Designing a minibinder against damage-inducible protein DinB

The target is DinB from Acidobacteriota: MIPLTTFKQLFDYNYWTRDRQLEACAPLAPELFTRAVGGSFPSLRDTLAHLMLVEWIWHERWCGRSPRTFPAYAEFPSPEALGRRWSEIERDVRGFVAGLADDALARPVTYSNLKGETWTYPLWRLLYHLLNHQSYHRGQVTSQLRQLGATPAPVDFLLYLDARK

The starting design is a 64-residue minibinder: MTERKKEIQKLIEEFIDKYGKKYKDDEEPPEHKKIFVEFFKERGLTEKEISPYKATFFAFWKIP

Modelled complex:
């Protein structure tokens, strides 16, 4: 089983990556941020909003809630709007992980998805699932930035480790 | 939050209640997106009003 200290490091890496990718978005003209360029989500805005809102919904689920309402991606029209909401979600996620005891990682978490299906997994699998999901879409953000003529920041895990000295 | 936005969120919940247990495939066939659009158009929304919610909805629909 992955140790709690490793999860804390991987969430720190997740937010380090988020910051670098949002910084790469800042020079883009506002129209480019929402322009359809393809991929799993039409625009850079849609991909980043998805990453943010998936963190929100999983935090809700870890806490025993199963929300059935969610914001539209259009509510986040700029990197600045995303950054403001994402900082609140980050505080919740980091606070949740910081409050875990080691034995909490194996405890079952039950939630209901939008289809009304009920699922139960040990907490550590859901934490890993979120981190893995974010890494998958991180590559898509990089590709969309290049398509829009931006210069994506490198976000390799070894670069994150070097930045910490 | 506008009253229109609250109305749209309520309709999303109604769509989930009506169709939530009827889609058991992991695939997202084009008819599911068509049914979503038709549901909201029948209830007085324009395609411009529907479009911002469609991407969010199907992203969360796919989450197990």
């Amino acid at each position: 089983m992955i140790p709690l200290t490793t999860f804390k490091q991987l969430f720190d890496y997740n937010y380090w990556t988020r910051d670098r990718q949002l910084e790469a978005c800042a020079p883009l003209a506002p129209e480019l941020f929402t322009r359809a360029v393809g991929g799993s989500f039409p625009s850079l805005r849609d991909t980043l909003a998805h990453l943010m809102l998936v963190e929100w919904i999983w935090h809700e689920r870890w806490c025993g809630r199963s929300p059935r309402t969610f914001p539209a991606y259009a509510e986040f029209p700029s990197p600045e709007a995303l950054g403001r909401r994402w900082s609140e979600i980050e505080r919740d996620v980091r606070g949740f992980v910081a409050g875990l005891a080691d034995d909490a990682l194996a405890r079952p978490v039950t939630y209901s998805n939008l289809k009304g299906e009920t699922w139960t997994y040990p907490l550590w699998r859901l934490l890993y699932h979120l981190l893995n999901h974010q890494s998958y879409h991180r590559g898509q953000v990089t590709s969309q930035l290049r398509q829009l003529g931006a210069t994506p920041a490198p976000v390799d895990f070894l670069l994150y480790l070097d930045a910490r000295k | 939050m506008t009253e229109r936005k609250k109305e749209i969120q309520k309709l999303i919940e109604e769509f989930i209640d009506k169709y939530g247990k009827k889609y058991k495939d992991d695939e997202e066939p084009p008819e599911h997106k068509k049914i979503f659009v038709e549901f909201f158009k029948e209830r007085g929304l324009t395609e411009k009003e529907i479009s911002p919610y469609k991407a969010t909805f199907f992203a969360f629909w796919k989450i197990p």

The target site combines largely hydrophobic helical residues, including Leu53, Val54, Trp56 and Ile57, with two flanking loops. One presents Arg68, Thr69, Phe70 and Ala72, and the other Leu114 and Lys115. All structures and binding outcomes here are computed, and none has been tested by experiment.

Each mutant is built on the current lead and compared with it, and its mutations carry forward only if it takes over. The starting design is the first lead. It cannot be placed on the target reliably, so its contacts are unknown.

Problem: Is predicted binding diminished in Pro52Tyr/Phe57Val, which changes two residues in the binder's third helix?

Solution: No, it is about the same, and the current lead stays. One position gains an aromatic ring and the other loses one, but the placement remains too uncertain to tell whether either matters.

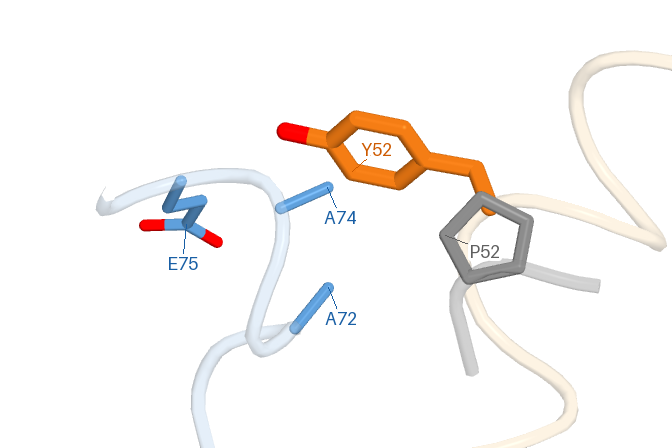
Pro52Tyr is shown with target Ala72, Ala74 and Glu75, with the old side chain gray, the new one orange and target residues blue. These views use one predicted model apiece and draw its polar contacts as dashes; only those that persist from model to model count as bonds in the text.

Problem: With Ile12Trp/Pro64Glu, in the first helix and at the chain's end, would you expect a stronger or weaker binder?

Solution: Weaker, by prediction. The mutations add bulk and negative charge, but there is no dependable model of the complex to explain the loss.

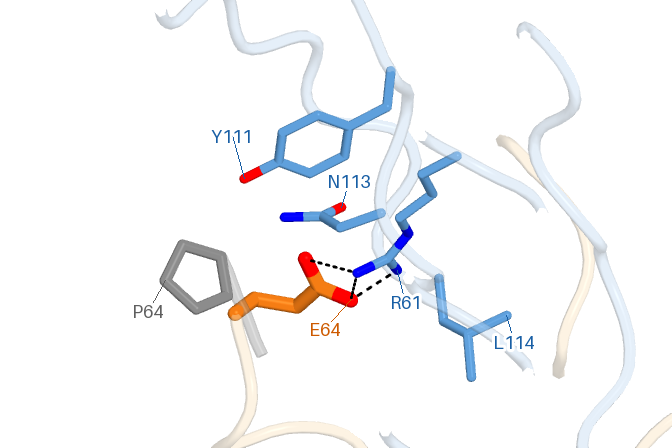
Pro64Glu is shown with target Arg61, Tyr111, Asn113 and Leu114.

Problem: Rate Gln9Ile/Ala55Ile, in the first and third helices: helps, hurts, or neutral?

Solution: It hurts predicted binding. Both positions become more hydrophobic, yet the binder still finds no definite place on the target.

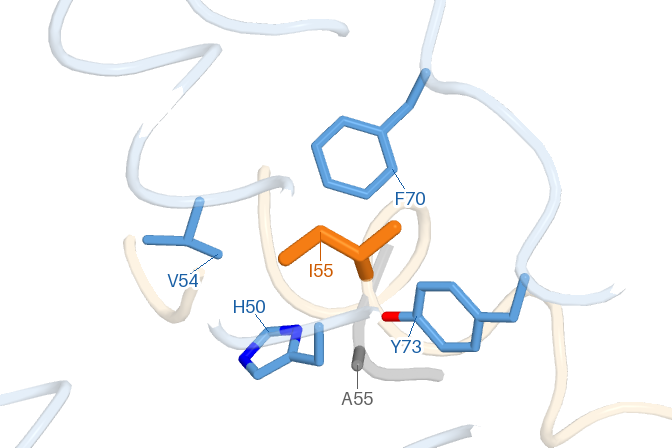
Ala55Ile is shown with target His50, Val54, Phe70 and Tyr73, with the old binder laid onto the new pose.

Problem: Does Ala55Tyr/Pro64Ile, in the third helix and the tail, leave the target bound more firmly than the current lead does?

Solution: No, less firmly in the prediction, and the contacts remain unknown. A larger residue at binder position 55 again accompanies a loss, though each time a second mutation could be responsible.

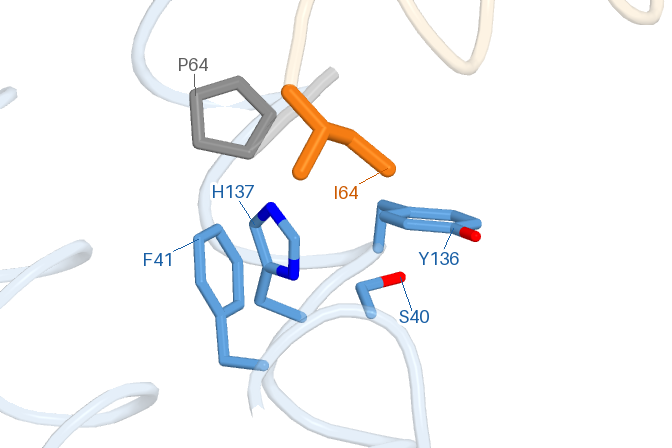
Pro64Ile is shown with target Ser40, Phe41, Tyr136 and His137, with the old binder laid onto the new pose.

Problem: Trp61Val/Ile63Trp moves a tryptophan from the third helix into the tail. Is predicted binding diminished?

Solution: Yes, diminished. Without a trustworthy placement, the cause is unclear.

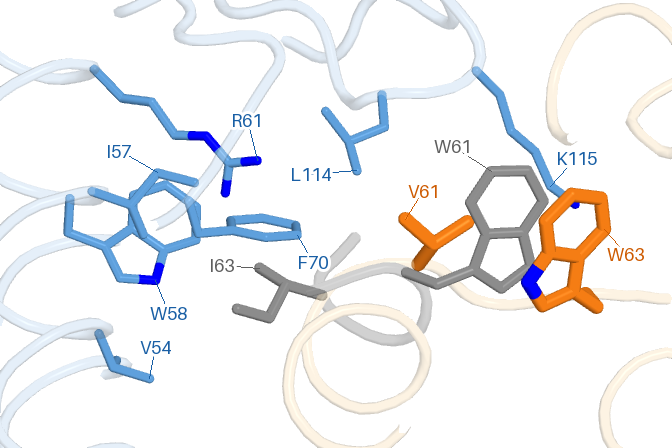
Trp61Val/Ile63Trp is shown with target Val54, Ile57, Trp58, Arg61, Phe70, Leu114 and Lys115.

Problem: If Ile16Trp is made in the first helix, would you call the result stronger or weaker?

Solution: Neither; predicted binding is comparable, and the mutation is not kept. The binder can now be placed, with its Trp16 against target Leu114 and Lys115. A broad ring may suit their nonpolar parts, but the contact brings no clear net gain.

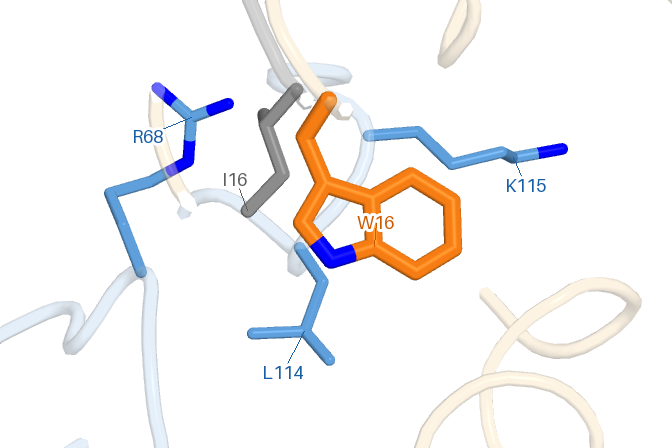
Ile16Trp is shown with target Arg68, Leu114 and Lys115.

Problem: Rate Phe60Ile, in the third helix: helps, hurts, or neutral?

Solution: It hurts computed binding. The contacts are uncertain, but this single mutation suggests that a flat aromatic ring serves better here than a smaller, branched side chain.

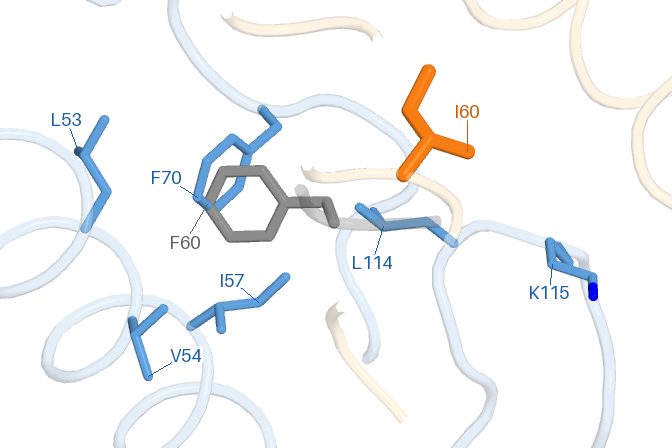
Phe60Ile is shown with target Leu53, Val54, Ile57, Phe70, Leu114 and Lys115.

Problem: Do you think Ile16Val/Phe57Ala, in the first and third helices, holds the target more firmly than the current lead?

Solution: No, less firmly, as modelled. Both side chains shrink, which may remove useful hydrophobic surface, although no reliable structure confirms this.

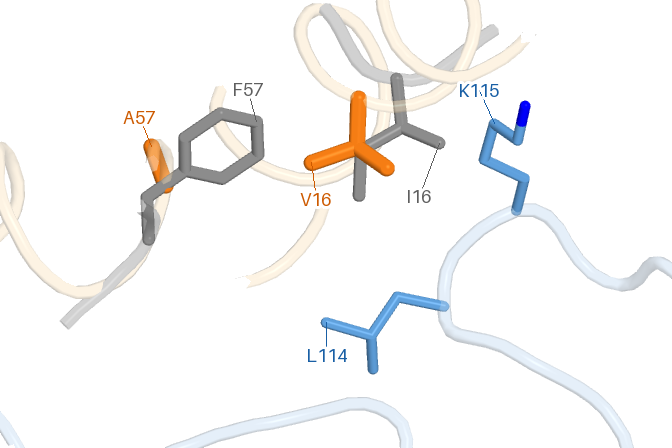
Ile16Val/Phe57Ala is shown with target Leu114 and Lys115, with the old binder laid onto the new pose.

Problem: Is predicted binding diminished in Asp17Tyr/Thr56Val, which makes the first and third helices less polar?

Solution: Yes, diminished. The binder gives up a negative charge at position 17 and a hydroxyl at 56. Either could matter, but its placement is unresolved.

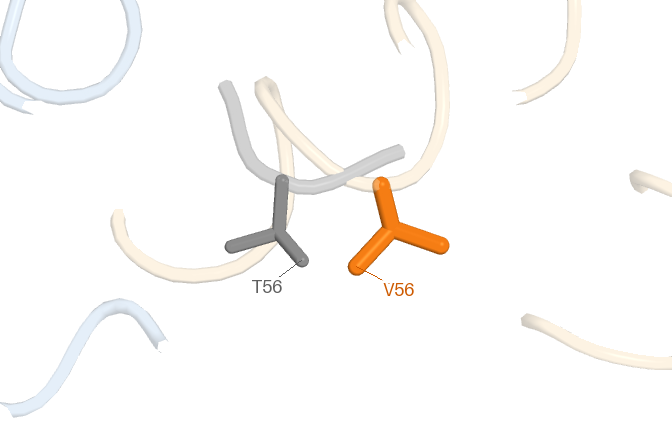
Thr56Val is shown with the old binder laid onto the new pose and no target residue close enough to draw.

Problem: If Thr56Val is instead paired with a first-helix lysine, as Ile16Lys/Thr56Val, is the binder stronger or weaker?

Solution: Weaker in the prediction, again with unknown contacts. Suspicion falls on the shared Thr56Val, but neither mutant isolates it.

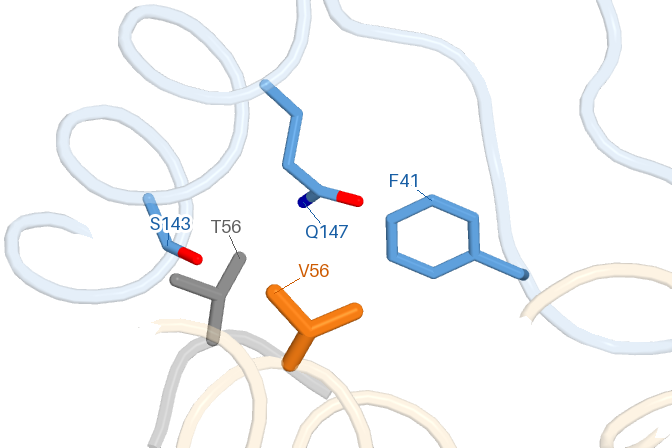
Thr56Val is shown with target Phe41, Ser143 and Gln147, with the old binder laid onto the new pose.

Problem: Rate Thr56Tyr/Phe57Trp, which enlarges two neighbors in the third helix: helps, hurts, or neutral?

Solution: It hurts predicted binding. Two bulky rings may be hard to accommodate, though the complex is too uncertain to show it.

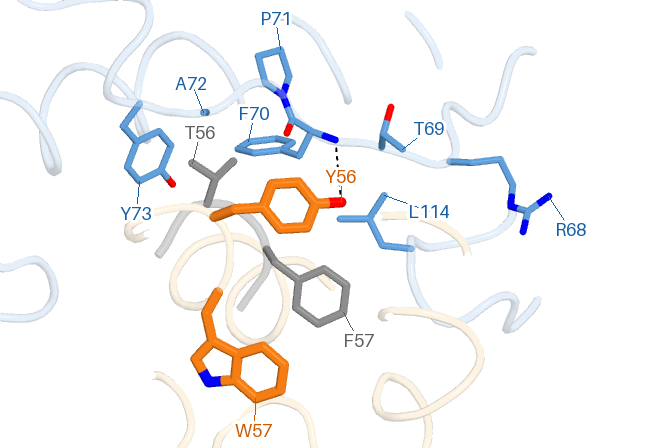
Thr56Tyr/Phe57Trp is shown with target Arg68 through Tyr73 and Leu114.

Problem: Does Gln9His, in the first helix, leave the target bound more firmly than the current lead does?

Solution: Yes, more firmly by prediction, and this mutant becomes the current lead. The binder now has a well-defined position, in which its His9 hydrogen-bonds to target Thr69 and rests against Thr69 and Phe70. Histidine probably suits this loop because one compact ring offers both a polar partner and a flat packing surface.

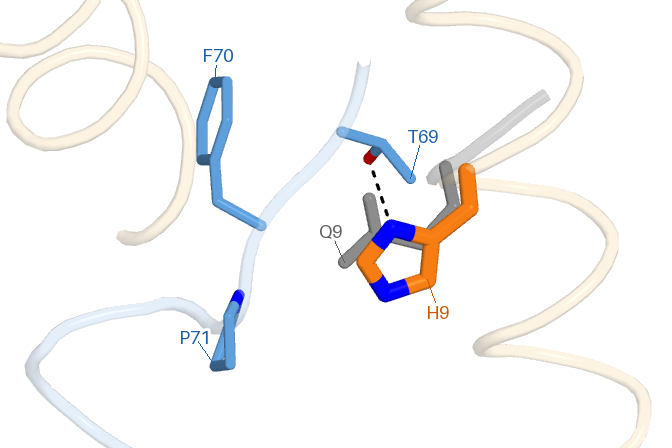
Gln9His is shown with target Thr69, Phe70 and Pro71.

Problem: In the binder's first helix, Glu13 grazes target Arg68 and Thr69, while Ile16 lies against target Arg68 and Leu114. Is predicted binding diminished in Glu13Tyr/Ile16Val?

Solution: Yes, greatly, and the binder loses its defined position. Removing an acid near target Arg68 or shortening the side chain that meets Leu114 could each loosen the first helix's hold.

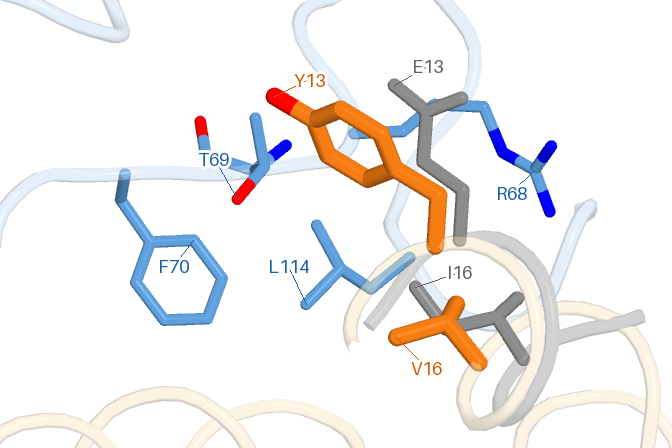
Glu13Tyr/Ile16Val, laid onto the earlier design's pose, is shown with target Arg68, Thr69, Phe70 and Leu114.

Problem: In the binder's third helix, Pro52 touches target Ala74, and Trp61 leans on target Leu114 and Lys115. Would Pro52Asp/Trp61Arg make a stronger or weaker binder?

Solution: Much stronger, as computed, and both mutations join Gln9His in the current lead. Binder Asp52 still meets Ala74, and binder Arg61 lies against Lys115 despite their shared positive charge. Binder Ile12 and Glu13 also gain packing against target Thr69, so the binder may seat better as a whole. The local contacts do not explain so large a gain, and neither mutation can be credited alone.

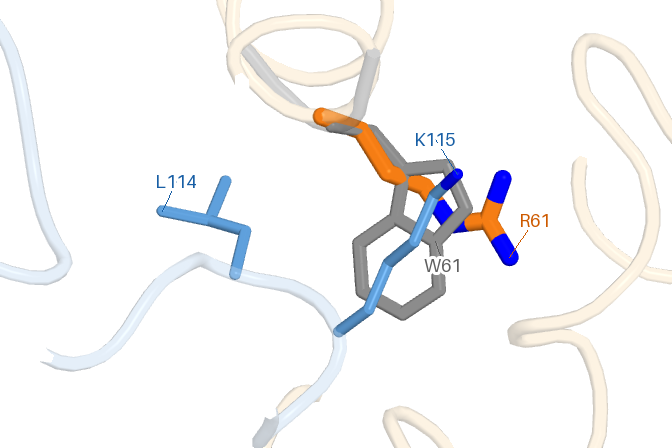
Trp61Arg is shown with target Leu114 and Lys115.

Problem: Binder His32, in the second helix, has no consistent target contact, and Ala59, in the third, only brushes target Phe41, His50 and Tyr73. Rate His32Leu/Ala59Gly: helps, hurts, or neutral?

Solution: It helps predicted binding, and both mutations enter the current lead. Contacts at the two positions are essentially unchanged. Elsewhere, binder Thr56 gains packing with target Ala72 and binder Ile63 with target His50 and Val54, while binder Pro64 loses a backbone hydrogen bond to target Tyr111. Dropping a methyl group may let the third helix settle closer, but Leu32 could also contribute through the binder's fold.

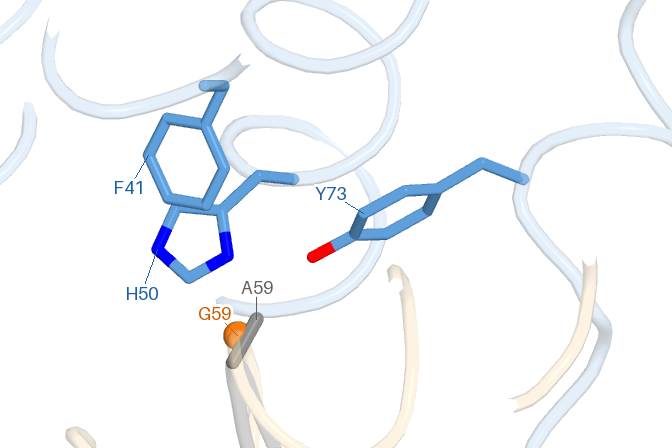
Ala59Gly is shown with target Phe41, His50 and Tyr73.

Problem: Binder Lys24, in a loop, touches target Lys115 and makes a backbone hydrogen bond to it. Binder Tyr53, in the third helix, rests on target Ala72. Does Lys24Asp/Tyr53Met hold the target more firmly?

Solution: No, far less firmly in the prediction. Asp24 keeps the hydrogen bond but loses the packing and brings a negative charge near target Glu117. Met53 makes no lasting contact. Repulsion and lost packing probably outweigh the restored bond from binder Pro64 to target Tyr111.

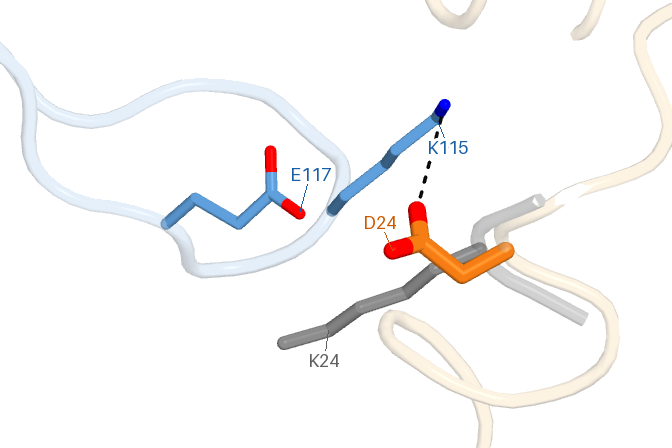
Lys24Asp is shown with target Lys115 and Glu117.

Problem: In the third helix, binder Phe60 nestles among target Leu53, Trp56, Ile57 and Phe70, and binder Arg61 lies against target Lys115. Is predicted binding diminished in Phe60Tyr/Arg61His?

Solution: Yes, sharply. Tyr60 keeps target Leu53 and Phe70 but trades Trp56 and Ile57 for His50 and Tyr73, while His61 scarcely reaches Lys115. Binder Phe57 loses target Leu114, and a new salt bridge from binder Lys24 to target Glu117 does not compensate. The added hydroxyl may steer the ring away from its hydrophobic patch, though either mutation could be costly.

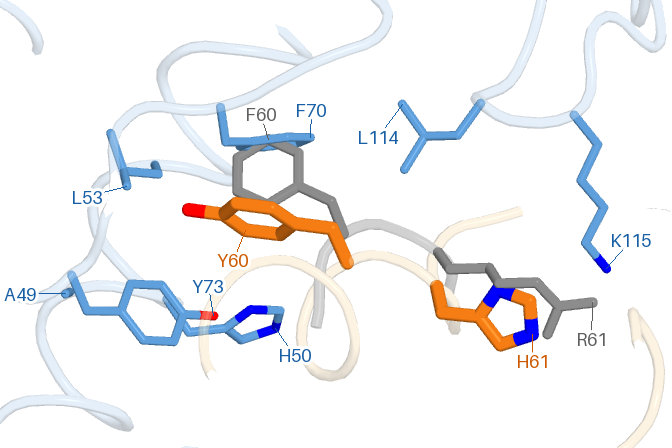
Phe60Tyr/Arg61His is shown with target Ala49, His50, Leu53, Phe70, Tyr73, Leu114 and Lys115.

Problem: Binder Lys21, in a loop, skims target Lys115 and Gly116, and binder Arg61 sits against that same lysine. Would you call Lys21Leu/Arg61Glu stronger or weaker?

Solution: Much weaker by prediction, even though it removes a like-charge pairing. Leu21 packs against Lys115, but Glu61 hardly touches it and forms no salt bridge. Binder Lys24 loses its hold on Lys115, and binder Phe60 exchanges target Trp56 for Val54, although binder Pro64 regains its bond to target Tyr111. The disturbed contacts seem to matter more than the improved charge match.

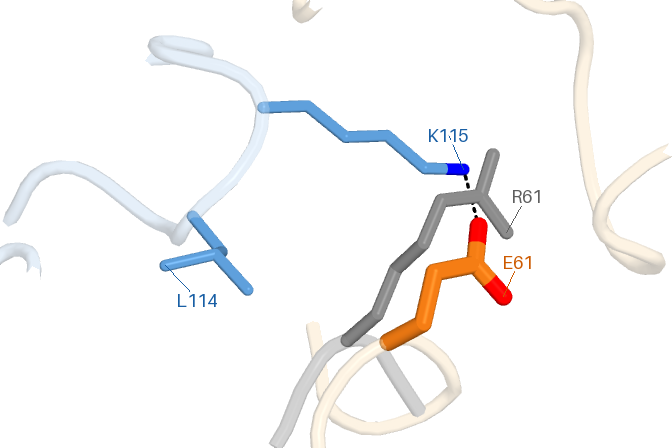
Arg61Glu is shown with target Leu114 and Lys115.

Problem: Binder Phe57, in the third helix, contacts target Phe70 and Leu114. Rate Phe57Leu: helps, hurts, or neutral?

Solution: It hurts predicted binding badly. Leu57 keeps Phe70 but loses Leu114, and packing is also lost between binder Phe60 and target Trp56 and between binder Arg61 and target Lys115. New contacts from binder Ile16, Lys21 and Ala55 to target Leu114, Lys115 and Tyr73, respectively, do not make up for it. In this lead, the ring probably bridges the two target loops. Valine is tolerated here alongside Pro52Tyr in the starting design, perhaps because that binder has no settled interface to disturb.

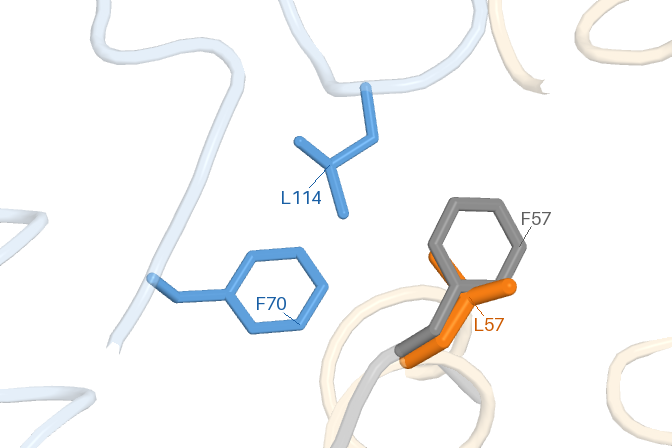
Phe57Leu is shown with target Phe70 and Leu114.

The best design overall, predicted to bind far better than the start, carries Gln9His/His32Leu/Pro52Asp/Ala59Gly/Trp61Arg: MTERKKEIHKLIEEFIDKYGKKYKDDEEPPELKKIFVEFFKERGLTEKEISDYKATFFGFRKIP

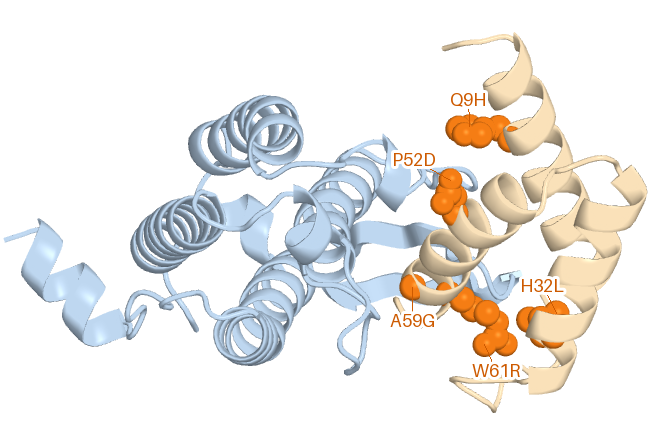
The whole final complex is shown with the target pale blue, the binder pale orange and the side chains that differ from the start as orange spheres.

The predictions favor an interface centered on two phenylalanines in the binder's third helix. Phe60 covers target Leu53, Trp56, Ile57 and Phe70, while Phe57 spans target Phe70 and Leu114. Beside them, the small, polar binder Thr56 packs closely and hydrogen-bonds to the backbone of target Tyr73. In the tail, hydrophobic binder Ile63 meets target His50, Val54 and Trp58. Binder Asp52 with Arg61, and Gly59 with Leu32, are favored as pairs.

On the first helix, the predictions favor histidine at position 9, a hydrogen-bonding ring facing target Thr69 and Phe70. Binder Ile12 and Ile16 add aliphatic packing along that loop. The model also shows salt bridges from binder Lys5 to target Glu75 and from binder Asp17 to target Arg68, though neither is tested alone, and binder Lys24 holds target Lys115.

The predictions argue most directly against isoleucine at binder position 60 and leucine at 57. Paired mutations also counsel against tyrosine at 60, an acid at 24 near target Glu117, shortening Ile16, or replacing Tyr53 or Thr56. Near target Lys115, they favor preserving the packing over matching charges at its expense.